Interviewer: Which surface of the target, eukaryotic translation initiation factor 1, does this nanobody cover?

Designer: It covers a hydrophobic patch between two helices, an acidic loop beside it, and part of the N-terminal stretch. Both the structures and the effects on binding come from computation rather than measurement.

Interviewer: The target sequence is: MSAIQNLHSFDPFADASKGDDLLPAGTEDYIHIRIQQRNGRKTLTTVQGIADDYDKKKLVKAFKKKFACNGTVIEHPEYGEVIQLQGDQRKNICQFLVEIGLAKDDQLKVHGF

The starting nanobody is: QVQLQESGGGLVQAGGSLRLSCATSTHTSSIKAMAWFRQAPGKEREFVAVLKVDDGSTDYANSVKNRFTISRDNAKNTVYLQMNSLKPEDTAVYYCAALLLAALFKRPLRWDNWGQGTQVTVSS

This is the structural model for those sequences.
């Protein structure tokens, strides 16, 4: 089902009681945005730390369309699901995550190499 | 994240009317739906009304149909709940909630942006 169809069939009773259990702890729970090289020249951007209740495959689909890039979700033994995008997408990712309301600027940690 | 502030609650006699307001102070236009919920003492929070921002469509809990109307000022980020023919069983804390675009990427879809609530007390 597409995100648009989910909105059209939205059930307002579904999770009314569950929303406040996801309060941030006020700790160092950052979304980490990193750049790294592949094969000596090509750049990848990784996104680590998006909460588990987000569908990372759906997010990658939106990133690929919006940024016109390749991307995938990889499983990291320590960090869980990590989003990997082709190119230097650091600025694009930060803007998008803030725009859709997933994160604030102060929740994003952007790393260089 | 969006900040929501309810107002307009108070004490009213049965059969009376109140109008609740929910103001948003957000940088983003990513709000997709606005809703009202209520919680009476000793009961679980329950759905009251919802408005979808894109097309203005609305839905209501059966217990408030034809008595309550949710509406939005098109020029403002403010949602209203007009409550008519109030009954003592409408006594509750009323909460405003918002559904952001980010929520469409969650599983399950849920309301995760809430106001602090405003008390409505209906005396017999």
């Amino acid at each position: 089902m597409s995100a648009i169809q989910n909105l059209h069939s939205f059930d307002p009773f579904a999770d009314a009681s569950k929303g406040d259990d996801l309060l941030p702890a006020g700790t160092e729970d950052y979304i980490h945005i990193r750049i790294q090289q592949r094969n000596g020249r090509k750049t990848l951007t990784t996104v680590q730390g998006i909460a588990d209740d987000y569908d990372k495959k759906k997010l990658v689909k939106a990133f690929k369309k919006k940024f016109a890039c390749n991307g995938t979700v990889i499983e990291h033994p320590e960090y869980g699901e990590v989003i990997q995008l082709q190119g230097d997408q650091r600025k694009n990712i930060c803007q998008f995550l803030v725009e859709i309301g997933l994160a604030k600027d102060d929740q994003l940690k952007v790393h260089g190499f | 994240q969006v900040q929501l502030q309810e107002s307009g609650g108070g004490l009213v006699q049965a059969g009376g009317s109140l109008r609740l307001s929910c103001a948003t102070s957000t940088h983003t236009s990513s709000i997709k739906a606005m809703a009202w919920f209520r919680q009476a003492p000793g009961k679980e929070r329950e759905f009251v009304a919802v408005l979808k921002v894109d097309d203005g469509s609305t839905d209501y809990a059966n217990s408030v149909k034809n008595r309550f109307t949710i509406s939005r000022d098109n020029a403002k980020n403010t949602v209203y709940l007009q409550m008519n023919s109030l009954k003592p069983e409408d006594t509750a804390v009323y909460y405003c909630a918002a559904l952001l675009l980010a929520a469409l990427f969650k599983r399950p879809l849920r309301w995760d942006n809430w106001g602090q609530g405003t008390q409505v007390t209906v005396s017999s």

Numbering runs sequentially along each chain, with no antibody scheme. What do the binder swaps F105D and K106Y do?

Designer: They bring a large predicted loss, and the variant has no reliable pose. In the starting design, F105 in CDR3 rests against target K58, L59, A62 and I100, while K106 forms a salt bridge with target D53. Putting a charge in that greasy patch and removing one beside the acidic loop could both be costly.

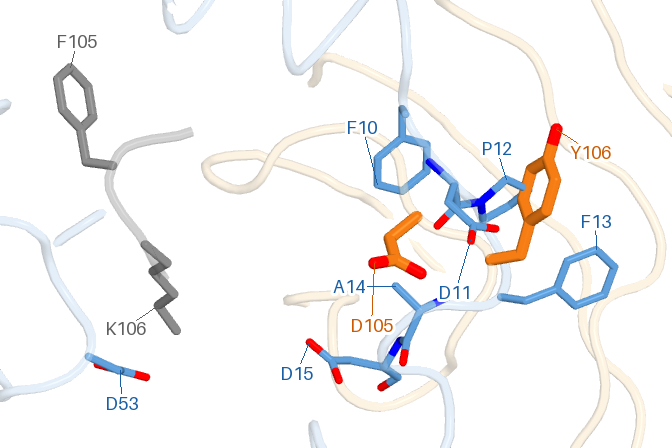
F105D and K106Y overlaid on the earlier pose near target F10, F13 and D53, with old side chains gray, new ones orange and target residues blue. Throughout, dashed lines are the polar contacts of just the one model drawn; a bond that most other predictions lack is treated as absent in the text.

Interviewer: What about L101R, A102F and R107S in CDR3?

Designer: The calculation strongly disfavors them and cannot place the binder with confidence. L101 originally touches target I100, A102 nestles among target Y54, I100, G101 and L102, and R107 lies against target D55. Phenylalanine may be too big for alanine's space, but the swaps cannot be separated.

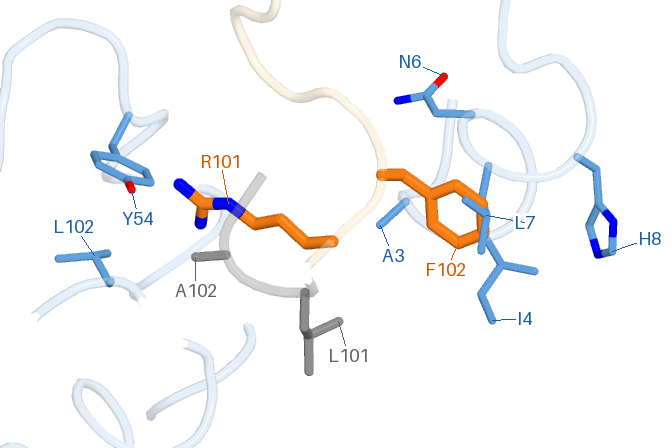
A102F and L101R overlaid on the earlier pose, with target L7, Y54 and L102.

Interviewer: And S30H with L109I?

Designer: The score is essentially unchanged, so the starting design stays. In CDR1, histidine keeps serine's hydrogen bond to the target E99 backbone and adds packing there. Isoleucine meets target F10 as leucine does, though binder R110 loses its salt bridge to target D53.

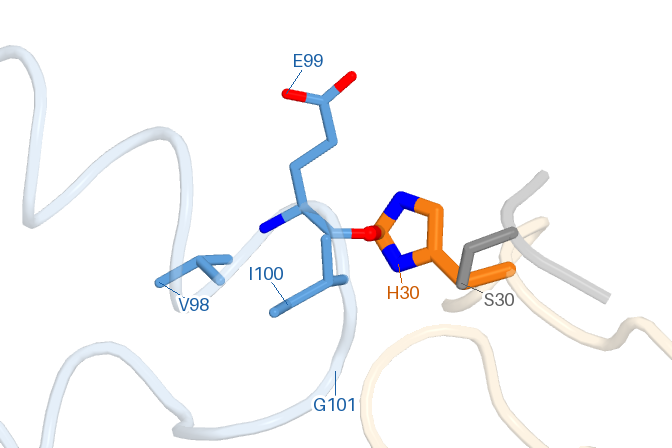
S30H beside target E99 and I100.

Interviewer: How do S30R, K106R and L109P fare?

Designer: They give a predicted gain, and all three carry forward as the best design so far. R106 keeps the salt bridge to target D53 and adds a hydrogen bond to target Y54, plausibly because arginine offers more donors than lysine. In a shifted pose, position 109 moves from target F10 to L7, R30 bonds backbone to backbone with target E99, and binder S29 gains a bond to the target V98 backbone. No swap earns the credit alone.

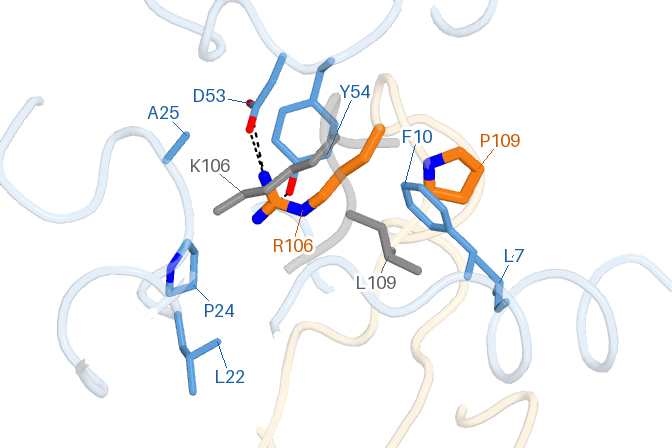
K106R and L109P with target L7, F10, D53 and Y54.

Interviewer: What follows from L100G, A102G and P109T?

Designer: This variant is inferior by the score. G100 gives up leucine's contact with target G101, and T109 loses proline's with target L7. G102 keeps its backbone bond to target I100 but none of alanine's packing. Two glycines probably leave CDR3 with less hydrophobic surface and more flexibility.

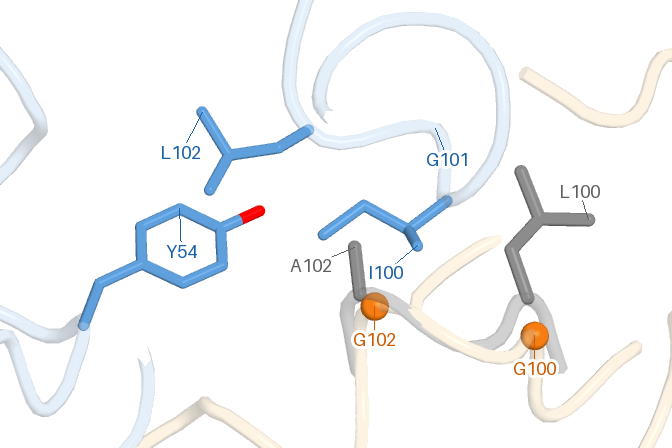
A102G and L100G near target I100, G101 and L102.

Interviewer: Suppose the swaps are D59T, L101P and F105P.

Designer: They are predicted to diminish binding greatly, and no trustworthy pose emerges. Beforehand, D59 in CDR2 hydrogen-bonds to target Q5, L101 touches target I100, and F105 has a backbone bond to target D55. Proline lacks both the ring of phenylalanine and an amide hydrogen, and two prolines may distort the loop.

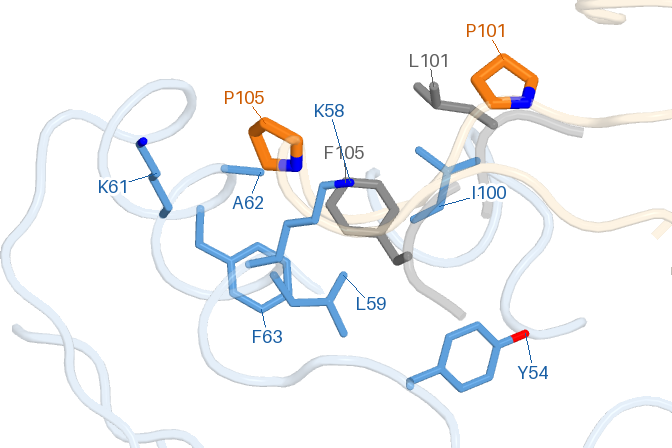
F105P and L101P overlaid on the earlier pose, with target K58, L59, A62 and I100.

Interviewer: What happens with R30W, L104I and D112H?

Designer: The predicted loss is large. W30 trades arginine's bond with target E99 for one to the V98 backbone and lies on target E99 and G101. Position 104 keeps its backbone bond to target K58, and 112 still has no stable contact. The pose moves, and binder S29 and L100 lose contacts, but that hardly explains so big a drop.

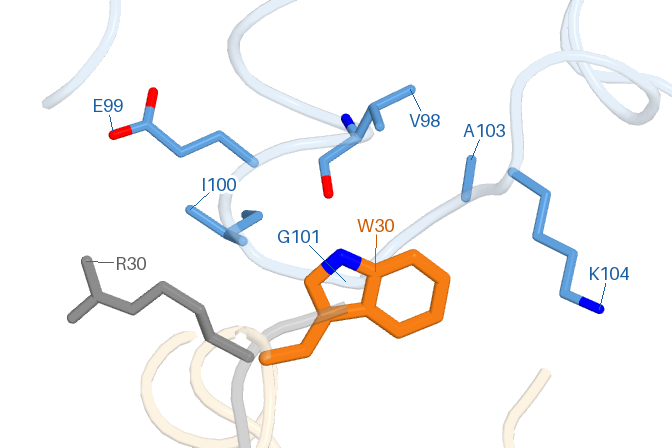
R30W near target V98, E99 and G101, with the old binder overlaid on the new pose.

Interviewer: And R107Y, P109V and D112M?

Designer: The calculation disfavors them. Y107 retains the backbone bond to target D53 but loses arginine's hydrogen bonds to the target D52 and Y54 backbones. V109 leaves target L7 and only grazes F10 and D15, while M112 brushes target L22 and L23. New framework packing on target A16 apparently does not compensate.

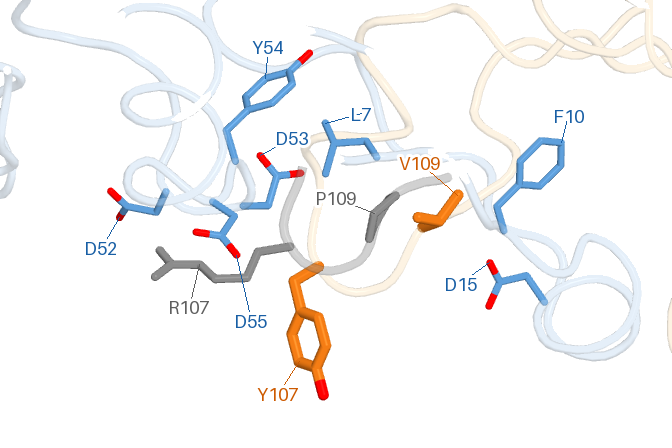
R107Y and P109V with target L7, F10, D52 and D53.

Interviewer: How about A33L with L100T?

Designer: That pair is predicted to diminish binding. A33 in CDR1 touches target I4, whereas the larger leucine makes no lasting contact. T100, smaller and more polar than leucine, loses target G101 and merely skims I100. The pose shifts and binder S29 loses its bond to target V98, so the cost may be partly indirect.

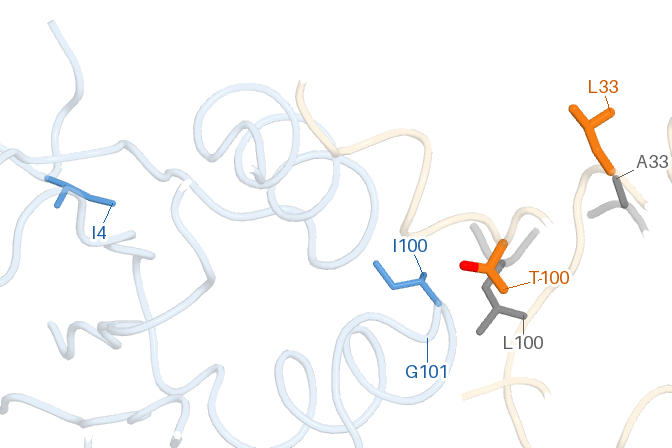
L100T and A33L with target I4, I100 and G101.

Interviewer: What do K32Y and P108T do?

Designer: This variant is superior by the score and becomes the best design so far, with both swaps kept. K32 in CDR1 scarcely reaches target I4, but tyrosine packs against target L7, and a ring suits that hydrophobic helix face. T108 gives up proline's faint touch on target F10. As the pose adjusts, binder V50 settles on target I4 and L7, while binder L104 loses its bond to target K58. The tyrosine is the more visible contributor, though it is not isolated.

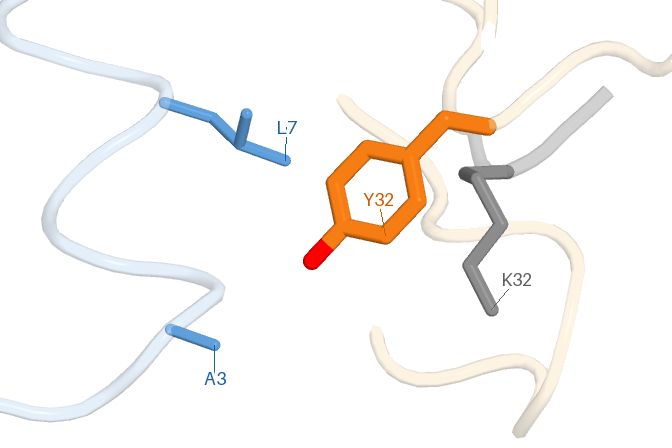
K32Y beside target A3 and L7.

Interviewer: What about D59S with R107Y?

Designer: The calculation is about neutral, and neither is kept. S59 exchanges a hydrogen bond with target H8 for packing on F13. Y107 loses arginine's salt bridge to target E81, but keeps the D53 backbone bond and lies along target D53, Y54 and D55. So tyrosine can be tolerated here, and it may not be what hurts the earlier variant carrying it.

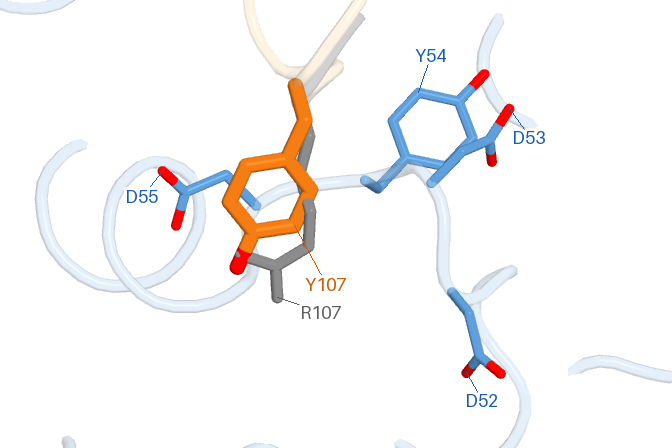
R107Y along target D52 to D55, with the old binder overlaid on the new pose.

Interviewer: And S29K, F105E and R106D?

Designer: They produce a large predicted loss, with no dependable pose. They replace the serine bonded to target V98, the ring in the hydrophobic patch, and the arginine paired with target D53. Glutamate is likely costly to bury, and aspartate would be expected to repel D53.

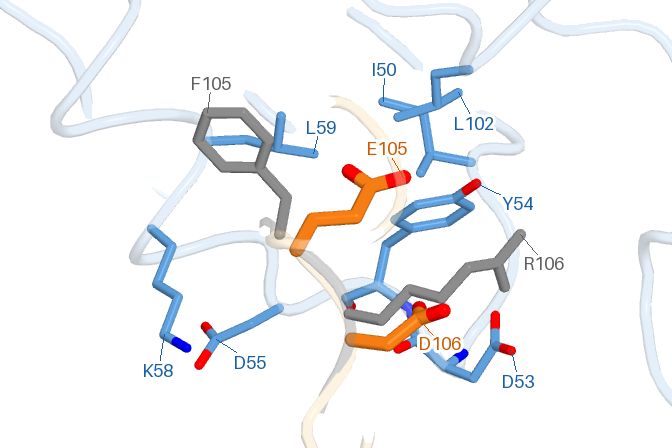
F105E and R106D overlaid on the earlier pose, with target D53, Y54, K58 and L59.

Interviewer: Where do Y32V, T58V and L104N lead?

Designer: To a predicted loss. V32 drops tyrosine's packing on target L7 and only brushes F10. Position 58 in CDR2 loses a faint contact with target I4, and 104 remains marginal beside target K58. Binder V50 also leaves target I4, and R30 loses a salt bridge it now has with target E99. Valine may be too short at 32.

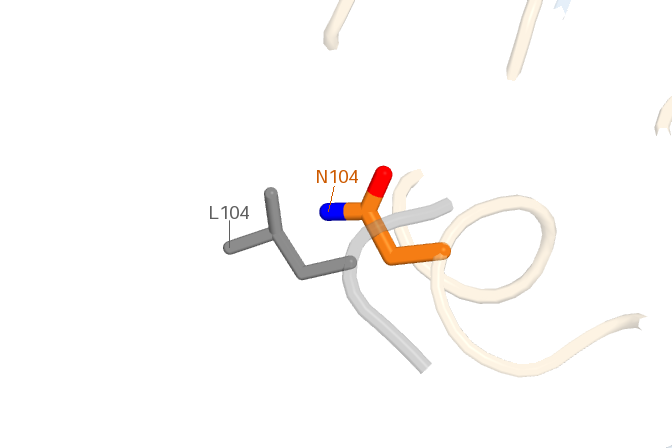
L104N, with no target residue near enough to be drawn.

Interviewer: What is the effect of L104D and W111M?

Designer: They are disfavored by the calculation. D104 gains a backbone bond to target K58, but no salt bridge. M111 still touches target F10, yet loses tryptophan's hydrogen bond to the target L7 backbone, perhaps because its side chain has no donor. Binder R106 also loses its pairing with target D53.

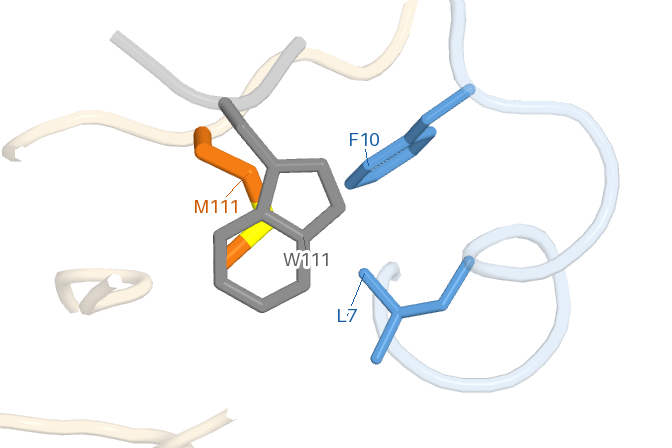
W111M with target L7 and F10.

Interviewer: How do F105L, P109E and R110K compare?

Designer: They are far inferior by the score. L105 keeps the backbone bond to target D55 and the packing on K58 and L59, but no longer reaches A62, F96 or I100, suggesting that it underfills the patch. K110 loses arginine's salt bridges to target D20 and D53. E109 still meets target F10, now setting a charge against that ring.

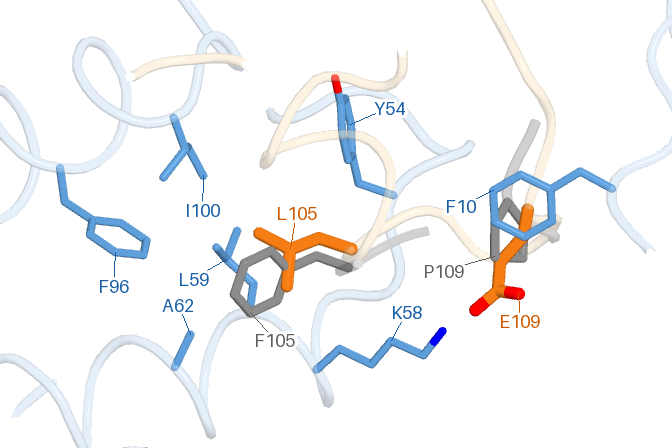
F105L and P109E with target F10, L59, A62, F96 and I100.

Interviewer: And T28N with F105Y?

Designer: No real change in binding is predicted, and neither carries forward. Position 28 in CDR1 only grazes target V98 and E99 either way. Y105 reproduces phenylalanine's contacts, including target A62, F96 and I100, although binder F47 and V50 lose packing on the N-terminal helix. An aromatic ring seems to be what the patch needs.

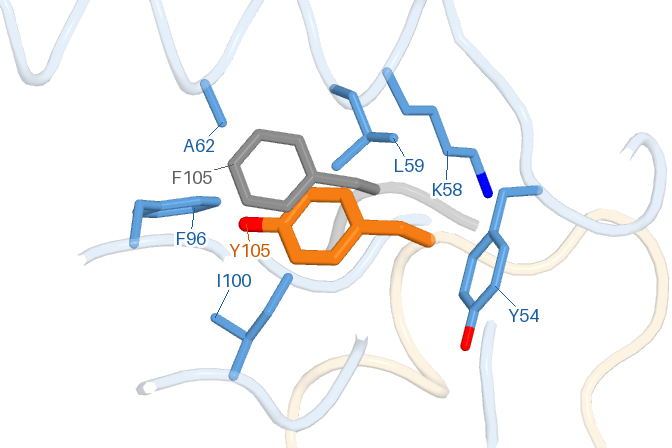
F105Y among target K58, L59, A62, F96 and I100.

Interviewer: What about V50K with L104E?

Designer: They are predicted to diminish binding. V50 in CDR2 sits on target I4 and L7, whereas lysine has no stable contact, probably because its charge suits that face poorly. E104, like leucine, hardly meets target K58.

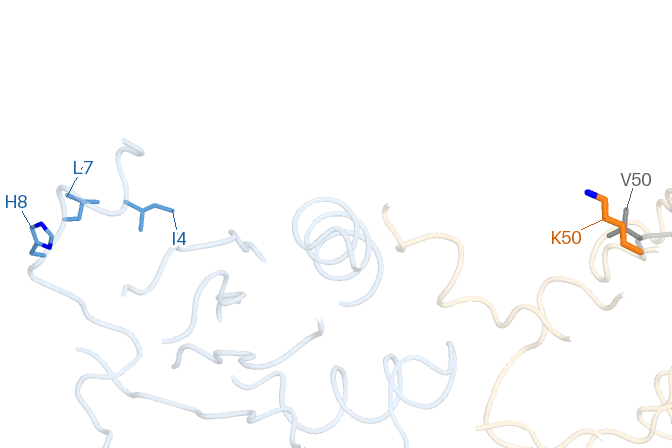
V50K near target I4, L7 and H8.

Interviewer: Which design comes out best overall?

Designer: The one carrying S30R, K32Y, K106R, P108T and L109P. It is far superior to the start by the score, although its predicted interface is only moderately confident.

Its sequence is: QVQLQESGGGLVQAGGSLRLSCATSTHTSRIYAMAWFRQAPGKEREFVAVLKVDDGSTDYANSVKNRFTISRDNAKNTVYLQMNSLKPEDTAVYYCAALLLAALFRRTPRWDNWGQGTQVTVSS

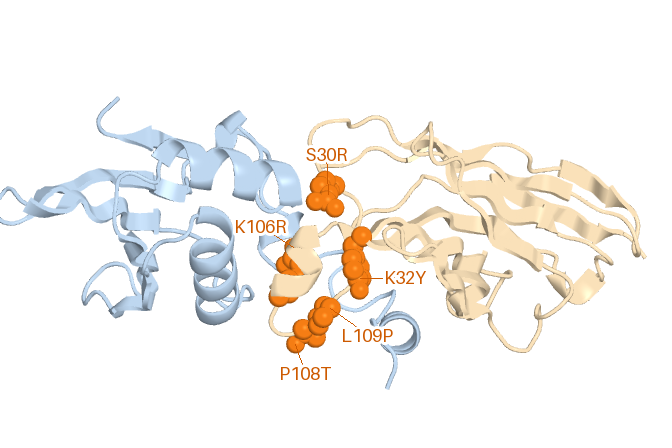
The whole final complex, with the target pale blue, the binder pale orange and side chains that differ from the start as orange spheres.

Interviewer: So what does this target want from a binder?

Designer: Since the swaps come in groups, single positions are inferences. The predictions favor an aromatic ring at binder 105, filling the patch of target L59, A62, F96 and I100, with leucines at 100 and 101 and a small alanine at 102 alongside. They favor arginines at 106 and 110 facing target D53, while 107 accepts arginine or tyrosine. The target's I4, L7 and F10 suit hydrophobic partners such as binder Y32, V50, P109 and W111, and binder S29 and R30 hold the edge at target V98 and E99.

The predictions disfavor variants that put charge at 50 or 105, remove the positive charge at 106, shrink the ring at 32, 105 or 111, or bring glycine or proline into the hydrophobic stretch from 100 to 105.